# Fitting a minibinder to an ascorbate-specific enzyme IIB

The surface in question is a helix, the glycine-rich loop leading into it, and a few neighbouring loops on the bacterial ascorbate-specific phosphotransferase enzyme IIB component. The helix begins with mostly small and hydrophobic side chains and continues into glutamine and lysines. The binder is a helical protein of 87 residues.

Target sequence: MKTKVNILFVCGYGVGSSVMLQSVVQKALKKYSFEFEMEHTAAGEVGGFTGWADIYAISKKLIDVVSLDAGHGQYLIPIENIMDGETIGRQINEVVEAHFPEIISRT

Starting binder: SNPYLDRFVELQVQLQNLLESIESDEDEERQSRLIKESVSTVRDFLIENGLIKPGDDVDFEDMFEMFMKKLGVSQRELERMHNRLRQ

This is the structural model for those sequences.
Amino acid sequence: MKTKVNILFVCGYGVGSSVMLQSVVQKALKKYSFEFEMEHTAAGEVGGFTGWADIYAISKKLIDVVSLDAGHGQYLIPIENIMDGETIGRQINEVVEAHFPEIISRT
Amino acid sequence: SNPYLDRFVELQVQLQNLLESIESDEDEERQSRLIKESVSTVRDFLIENGLIKPGDDVDFEDMFEMFMKKLGVSQRELERMHNRLRQ
């Protein structure tokens, strides 16, 4: 009974930058028709979320440093600009439409 | 006493307020203002310390790294602080 997507945000320079990223994406996602949960973590702690995360939104600056085994049903979005919530939100929505259509019951 | 600490404390208060606003999912104008204030706090600090110039095209992630390095906070310390605040 999947009713929402779990989005994990990873950027490398502390709680502050991850909170900012989460904030701009949360605002951008309000126009889309799916439920979500968001969490943020440090690059070294991503492994603790492999049982929870559906979408990894990871700063492009960290892609090569993060040890991530995105398995079946998990998707990675490299982030170019962590303050560009509109672009990131669109990328998240594209993943949801393509791979989690069951949570978008009215699209 | 530590002139860099005042800016760090200012930023932490702004980010805590932003997180609380996000959790309530209310007041989009307040969230936008807090985001802008947080970016300005980091940018102003960097300009004051000669690390960037006004108008430089530096993304926030790079600015935040410069900010934390000037405070003397290592990447390991940043990761520990992040882990302490995670729920």

Every structure and every judgement of binding here comes from computation, not experiment. Each design is built on and compared with the template, meaning the best design so far. The starting binder cannot be placed reliably on the target, so its residues have no contacts to describe.

## Design 1

L15Y, I35S and E79Q change the binder's first, second and fourth helices. Together they appear to impair predicted binding. No reliable complex emerges to explain why, although trading isoleucine for serine may weaken the binder's own packing.

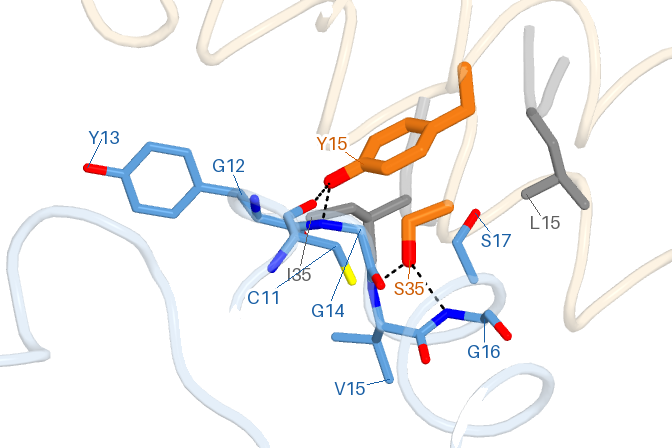
L15Y and I35S near target Tyr13 and Val15, with the old binder laid onto the new pose, old side chains gray, new ones orange and target residues blue. Each close-up shows one of several predicted models, with close polar atoms joined by dashes; only those that persist from model to model count as bonds in the text.

## Design 2

E61W and E65W replace two acids in the third helix with tryptophans, and H82N alters the fourth. This variant is one to drop, as it is predicted to bind worse. Its placement stays uncertain, so the added aromatic surface offers no evident anchor.

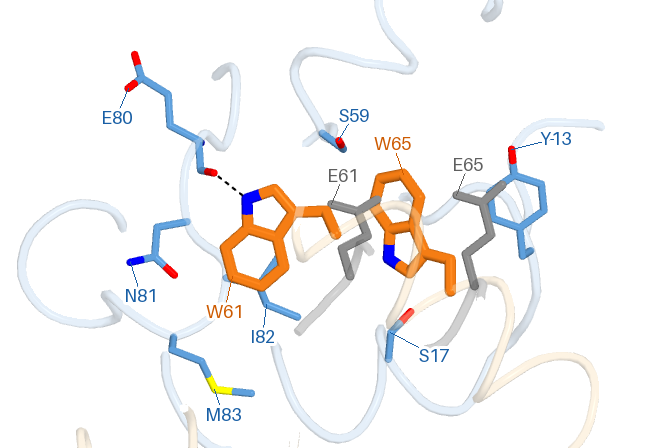
E61W and E65W with target residues including Tyr13, Ser59 and Met83.

## Design 3

E61Y, L78V and H82L bring a ring into the third helix and branched aliphatic side chains into the fourth. By the prediction, the variant should bind less tightly than the template. There are no dependable contacts to read, though valine's modest helix propensity could contribute.

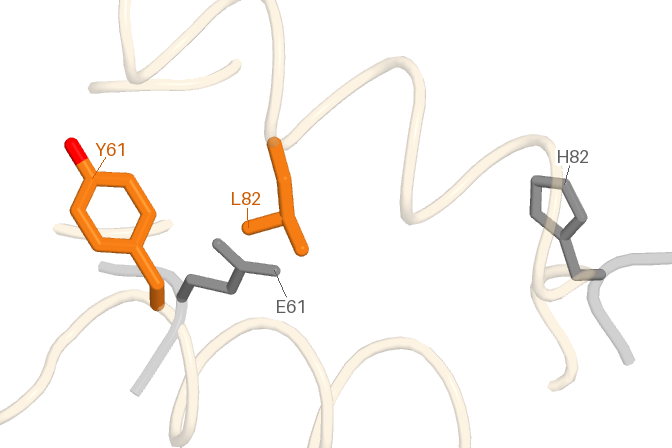
E61Y and H82L, with the old binder laid onto the new pose and no target residue close enough to draw.

## Design 4

S32N and D62N put asparagines in the second and third helices, removing one negative charge. Predicted engagement of the target wanes. The binder still has no settled position, and the cause is unclear.

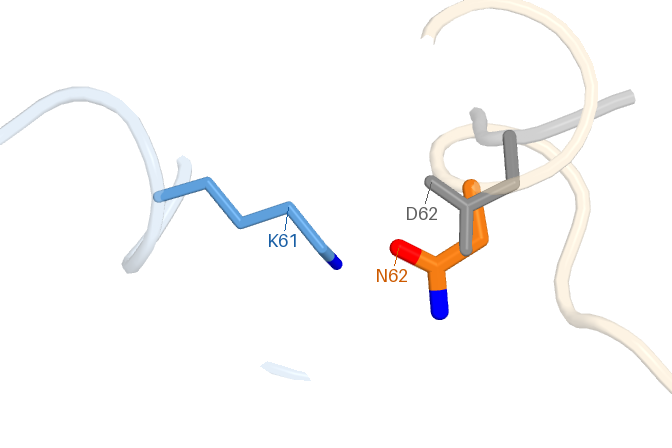
D62N beside target Lys61.

## Design 5

D62Q neutralises the same aspartate, while E79D shortens an acid and L85F adds a ring in the fourth helix. The computed verdict is that binding worsens. The complex is too uncertain to blame any one substitution.

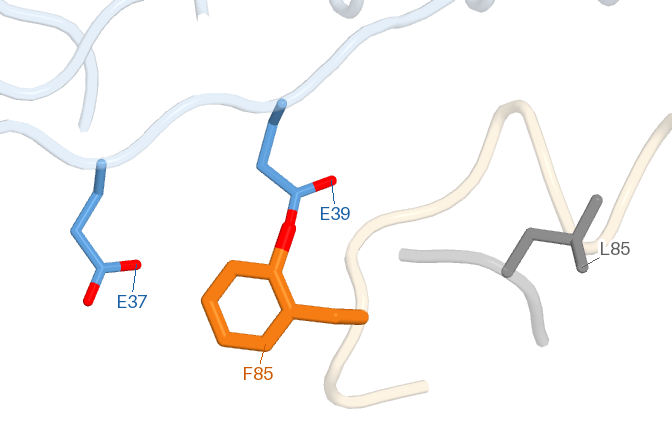
L85F near target Glu37 and Glu39, with the old binder laid onto the new pose.

## Design 6

F60V removes a ring from the third helix, and L85Y adds one near the binder's C terminus. For predicted binding the pair is likely a wash, and the template stays.

This variant can be placed, however. Binder Val60 rests against target Met83, a reasonable hydrophobic pairing, while binder Tyr85 finds no consistent partner.

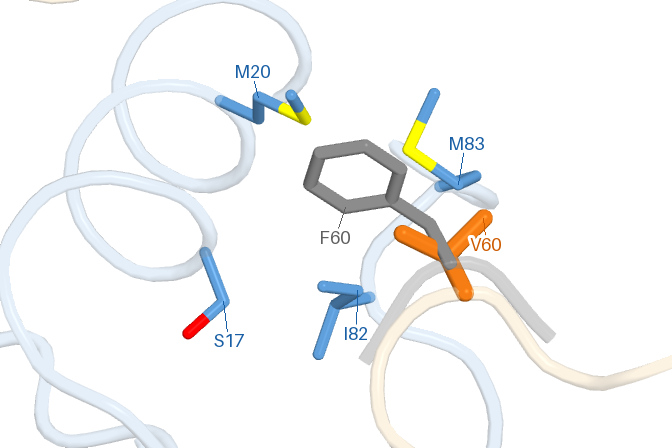
F60V among target Ser17, Met20, Ile82 and Met83.

## Design 7

I35F, D62V and M81Y introduce two rings and a valine across the last three helices. They appear to impair binding in the model. No trustworthy pose accounts for the loss.

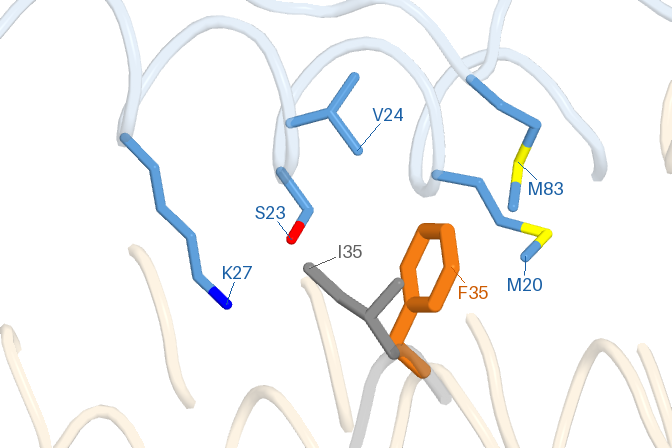
I35F with target residues including Met20, Val24 and Lys27.

## Design 8

E65V and R86M swap charged residues for hydrophobic ones, and L78T makes a fourth-helix position smaller and more polar. The variant is dropped, with weaker binding predicted. Contacts cannot be assigned, but two new β-branched residues may strain the helices.

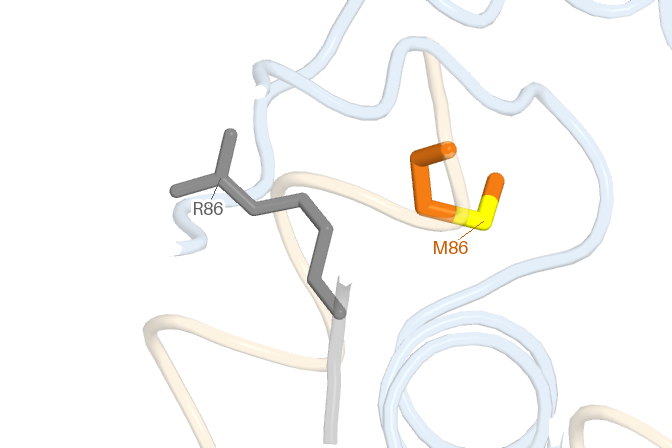
R86M, with the old binder laid onto the new pose and no target residue within drawing range.

## Design 9

I22L and I35V are conservative changes in the first connecting loop and second helix, while D62W adds bulk to the third. The variant is expected to bind less tightly than the template. Its position on the target is unresolved, as is the reason.

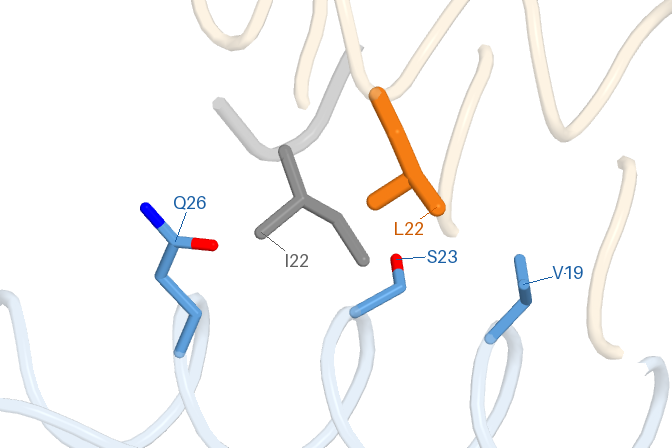
I22L near target Val19, Ser23 and Gln26.

## Design 10

E28D shortens an acid in the second helix, and D62A removes one from the third. Modelled engagement weakens. Less acidic reach could be unhelpful against a lysine-bearing surface, but without a credible complex that is conjecture.

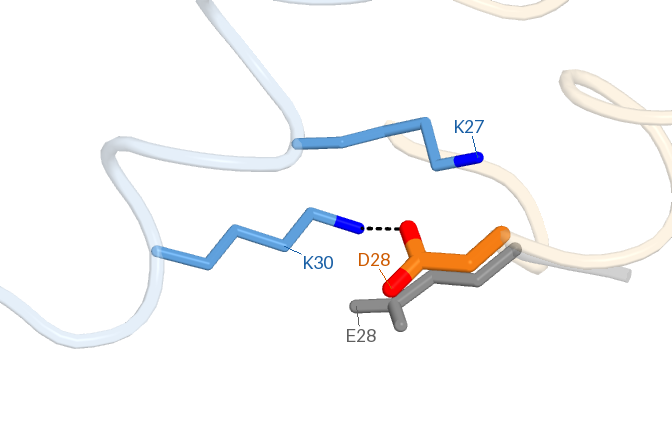
E28D with target Lys27 and Lys30.

## Design 11

D59E lengthens an acid in the loop before the third helix, and L78F puts a ring in the fourth. The computed verdict is a large improvement in binding, and this design becomes the template.

The binder now sits in a defined position. Its Phe78 lies against target Val15 and Gly16, while its Glu59 only grazes target Lys60, Glu80 and Asn81. Glycine leaves the helix backbone exposed, plausibly giving a flat ring somewhere to lie beside the valine. That fits the poorer results with valine and threonine at binder position 78, although neither substitution here is tested alone.

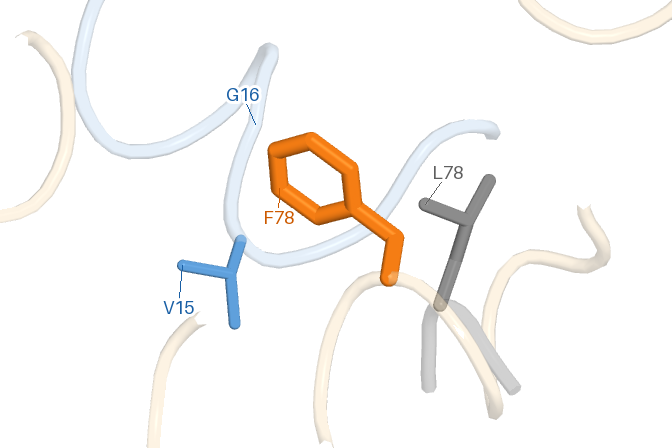
L78F against target Val15 and Gly16, with the old binder laid onto the new pose.

## Design 12

E59D restores the shorter loop acid, alongside F64K and E79D. In the template, binder Glu59 is peripheral, Phe64 covers target Tyr13, Gly16 and Ser17, and binder Glu79 leans on target Val15. The combination is likely a large setback for predicted binding.

The defined pose disappears. My first suspect is F64K, which puts a charge where a ring covered an uncharged patch, but the shortened acids may share the blame.

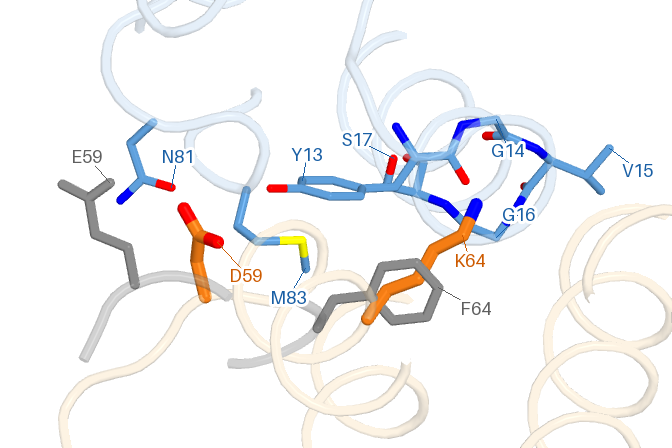
E59D and F64K near target Tyr13, Gly16, Ser17 and Asn81, with the variant laid onto the earlier design's pose.

## Design 13

Q31E and E79K change charges at two contact points. Binder Gln31 touches target Ser23 and hydrogen-bonds to target Gln26, while binder Glu79 meets target Val15. The pair appears to impair predicted binding severely.

Binder Lys79 keeps the valine contact, but Glu31 merely brushes target Lys27. Binder Leu19 loses its packing and backbone hydrogen bond with target Gln26, and binder Glu28 stops packing against target Lys30. A new contact between binder Leu15 and target Met20 seems too little to offset this loosening at the helix's polar end.

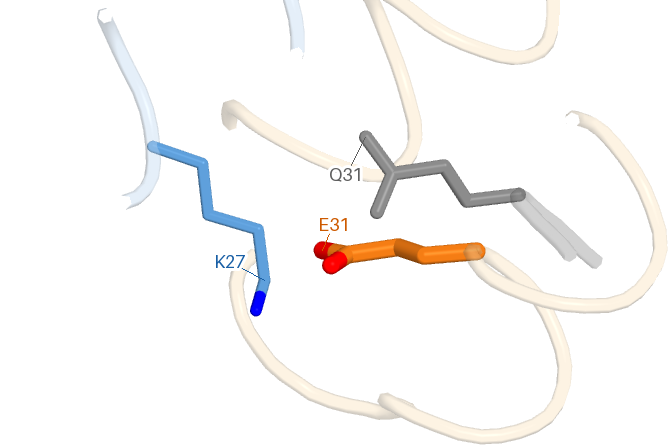
Q31E beside target Lys27, with the old binder laid onto the new pose.

## Design 14

I22L and E59D alter two binder loop residues with only glancing contacts, Ile22 to target Gln26 and Glu59 to target Lys60, Glu80 and Asn81. This variant is dropped, with far weaker binding predicted.

Locally it looks attractive: binder Leu22 settles against target Ser23 and Gln26, and binder Asp59 forms a salt bridge with target Lys61. But the packing around target Met20 rearranges, and binder Leu19 loses both its contact with target Gln22 and its backbone hydrogen bond to target Gln26. The binder may be seated less well, though the contacts hardly explain so large a loss.

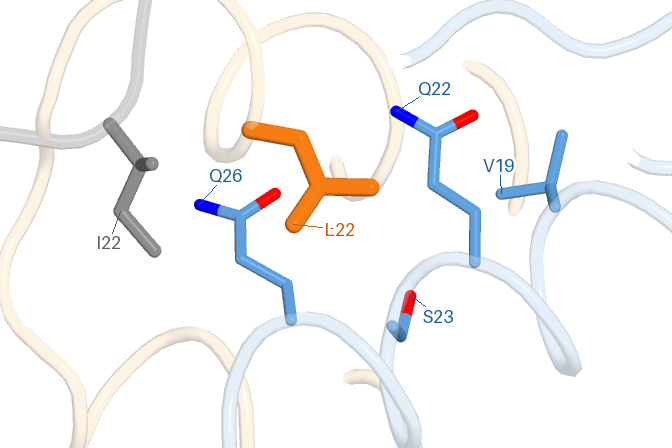
I22L with target Val19, Gln22, Ser23 and Gln26, the old binder laid onto the new pose.

## Design 15

S32E replaces a serine hydrogen-bonded to target Lys27, and F60I replaces a ring touching target Met20 and Met83. In the model, the variant should bind far less tightly than the template.

Binder Glu32 makes a salt bridge with that lysine, but Ile60 reaches only target Met83. Nearby, binder Gln12 also leaves target Met20, and binder Phe64 trades target Tyr13 for that methionine. The ring at position 60 probably spans both methionines better than a smaller side chain can. Valine there costs nothing evident in design 6, but that template has no defined interface to lose.

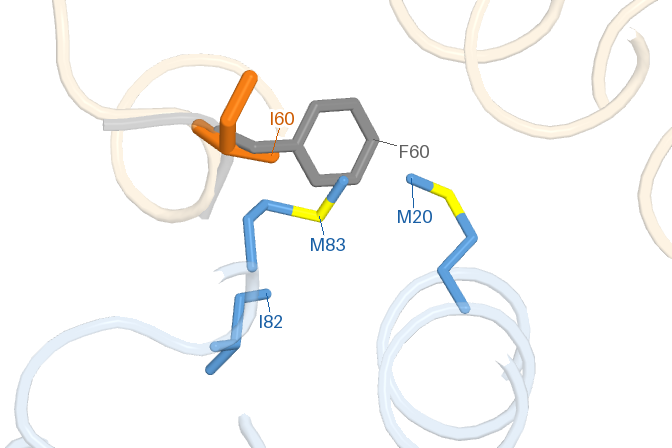
F60I among target Met20, Ile82 and Met83.

## Design 16

Q31L, H82F and L85R come together. Binder Gln31 contacts target Ser23 and Gln26, binder His82 touches target Val15, and binder Leu85 has no regular partner. Predicted engagement persists about unchanged, so the template stays.

Binder Leu31 lies along target Ser23, Gln26 and Lys27, binder Phe82 keeps the valine contact, and Arg85 remains unengaged. The hydrogen bonds from binder positions 19 and 31 to target Gln26 are lost, perhaps balanced by the added packing and a new salt bridge from binder Asp25 to target Lys30.

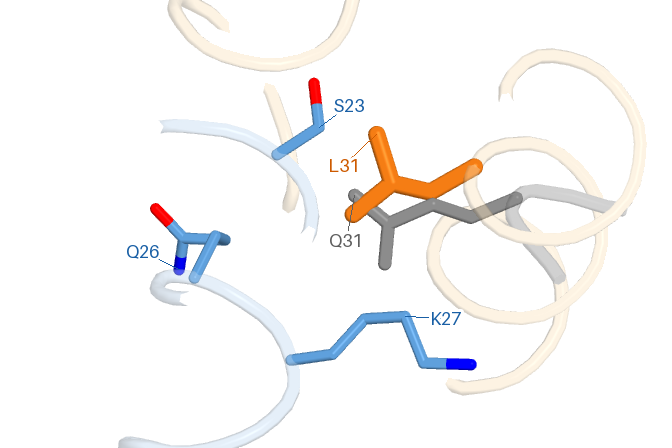
Q31L along target Ser23, Gln26 and Lys27.

## Design 17

N17D changes a first-helix residue with no lasting target contact, Q31R replaces the glutamine at target Ser23 and Gln26, and H82F replaces the histidine on target Val15. The computed verdict is improved binding, and all three substitutions enter the template.

Binder Arg31 keeps the hydrogen bond to target Gln26 while lying against target Ser23 and Lys27, apparently combining a leucine's packing with a glutamine's polar link. Binder Phe82 now reaches both target Val15 and Val19. Binder Asp17 stays unengaged, and binder Ile35 loses touch with target Val24. The gain plausibly comes from positions 31 and 82, but their contributions cannot be separated.

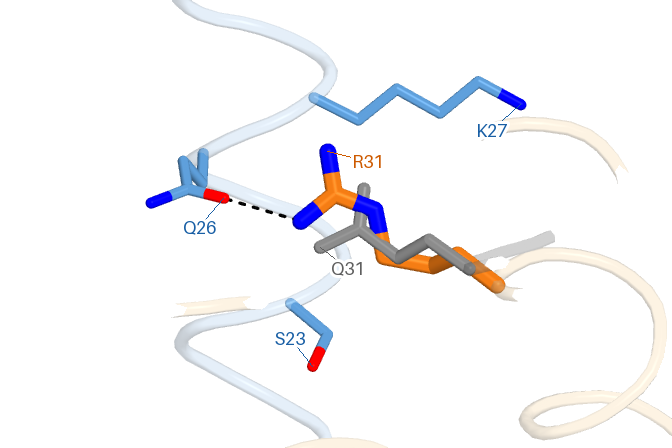
Q31R along target Ser23, Gln26 and Lys27.

## Design 18

E28I and R31M make two second-helix positions hydrophobic. Binder Glu28 packs and forms a salt bridge with target Lys30, while binder Arg31 spans target Ser23, Gln26 and Lys27. The pair is likely a major setback for predicted binding and is not kept.

Binder Ile28 touches target Lys27 and Lys30, and binder Met31 touches target Ser23 and Gln26, but both polar links are gone, as is the backbone hydrogen bond from binder Leu19. New links from binder Asp25 to target Lys30 and from binder Gln75 to the target's Tyr13 backbone do not compensate. Since design 16 tolerates a hydrophobic residue at position 31, losing Glu28 may be an important part of the cost.

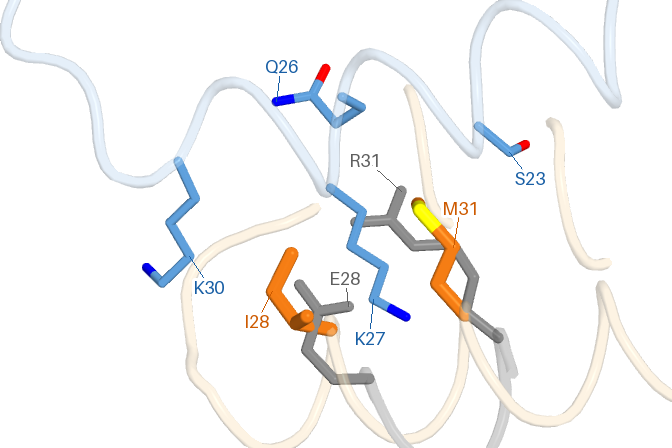
R31M and E28I with target Ser23, Gln26, Lys27 and Lys30.

## The resulting binder

Design 17 is the best overall. It carries N17D, Q31R, D59E, L78F and H82F, has a confidently modelled interface, and is predicted to bind far better than the starting binder.

Final sequence: SNPYLDRFVELQVQLQDLLESIESDEDEERRSRLIKESVSTVRDFLIENGLIKPGDDVEFEDMFEMFMKKLGVSQREFERMFNRLRQ

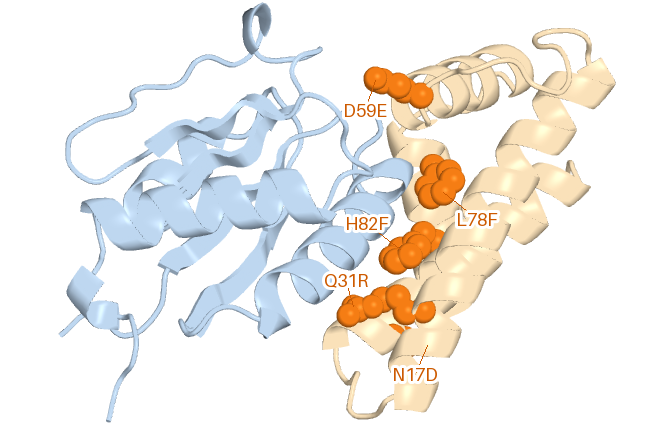
The whole final complex, with the target pale blue, the binder pale orange and side chains that differ from the start as orange spheres.

## What this target wants

The predictions favor aromatic side chains around the start of the target helix. Binder Phe78 and Phe82 cover target Val15, Gly16 and Val19, binder Phe64 lies over target Tyr13, Gly16 and Ser17, and binder Phe60 bridges target Met20 and Met83.

Farther along the helix they favor polar partners: an acid at binder position 28 for target Lys30, serine at 32 for target Lys27, and a long hydrogen-bond donor such as arginine at 31 for target Gln26. On the neighbouring loops, binder Glu61 hydrogen-bonds to target Ser59 at a strand's end, and binder Asp62 pairs with target Lys61.

They argue against a charge at binder position 64, smaller side chains at 60 or 78, an acid at 31 and a hydrophobic residue at 28. Both returns to aspartate at 59 also fare badly. Losing the backbone hydrogen bond from binder Leu19 to target Gln26 usually accompanies a large predicted loss, though not always. Every design changes several residues, so these preferences are inferences, but they suggest judging any new contact by what it displaces elsewhere in the interface.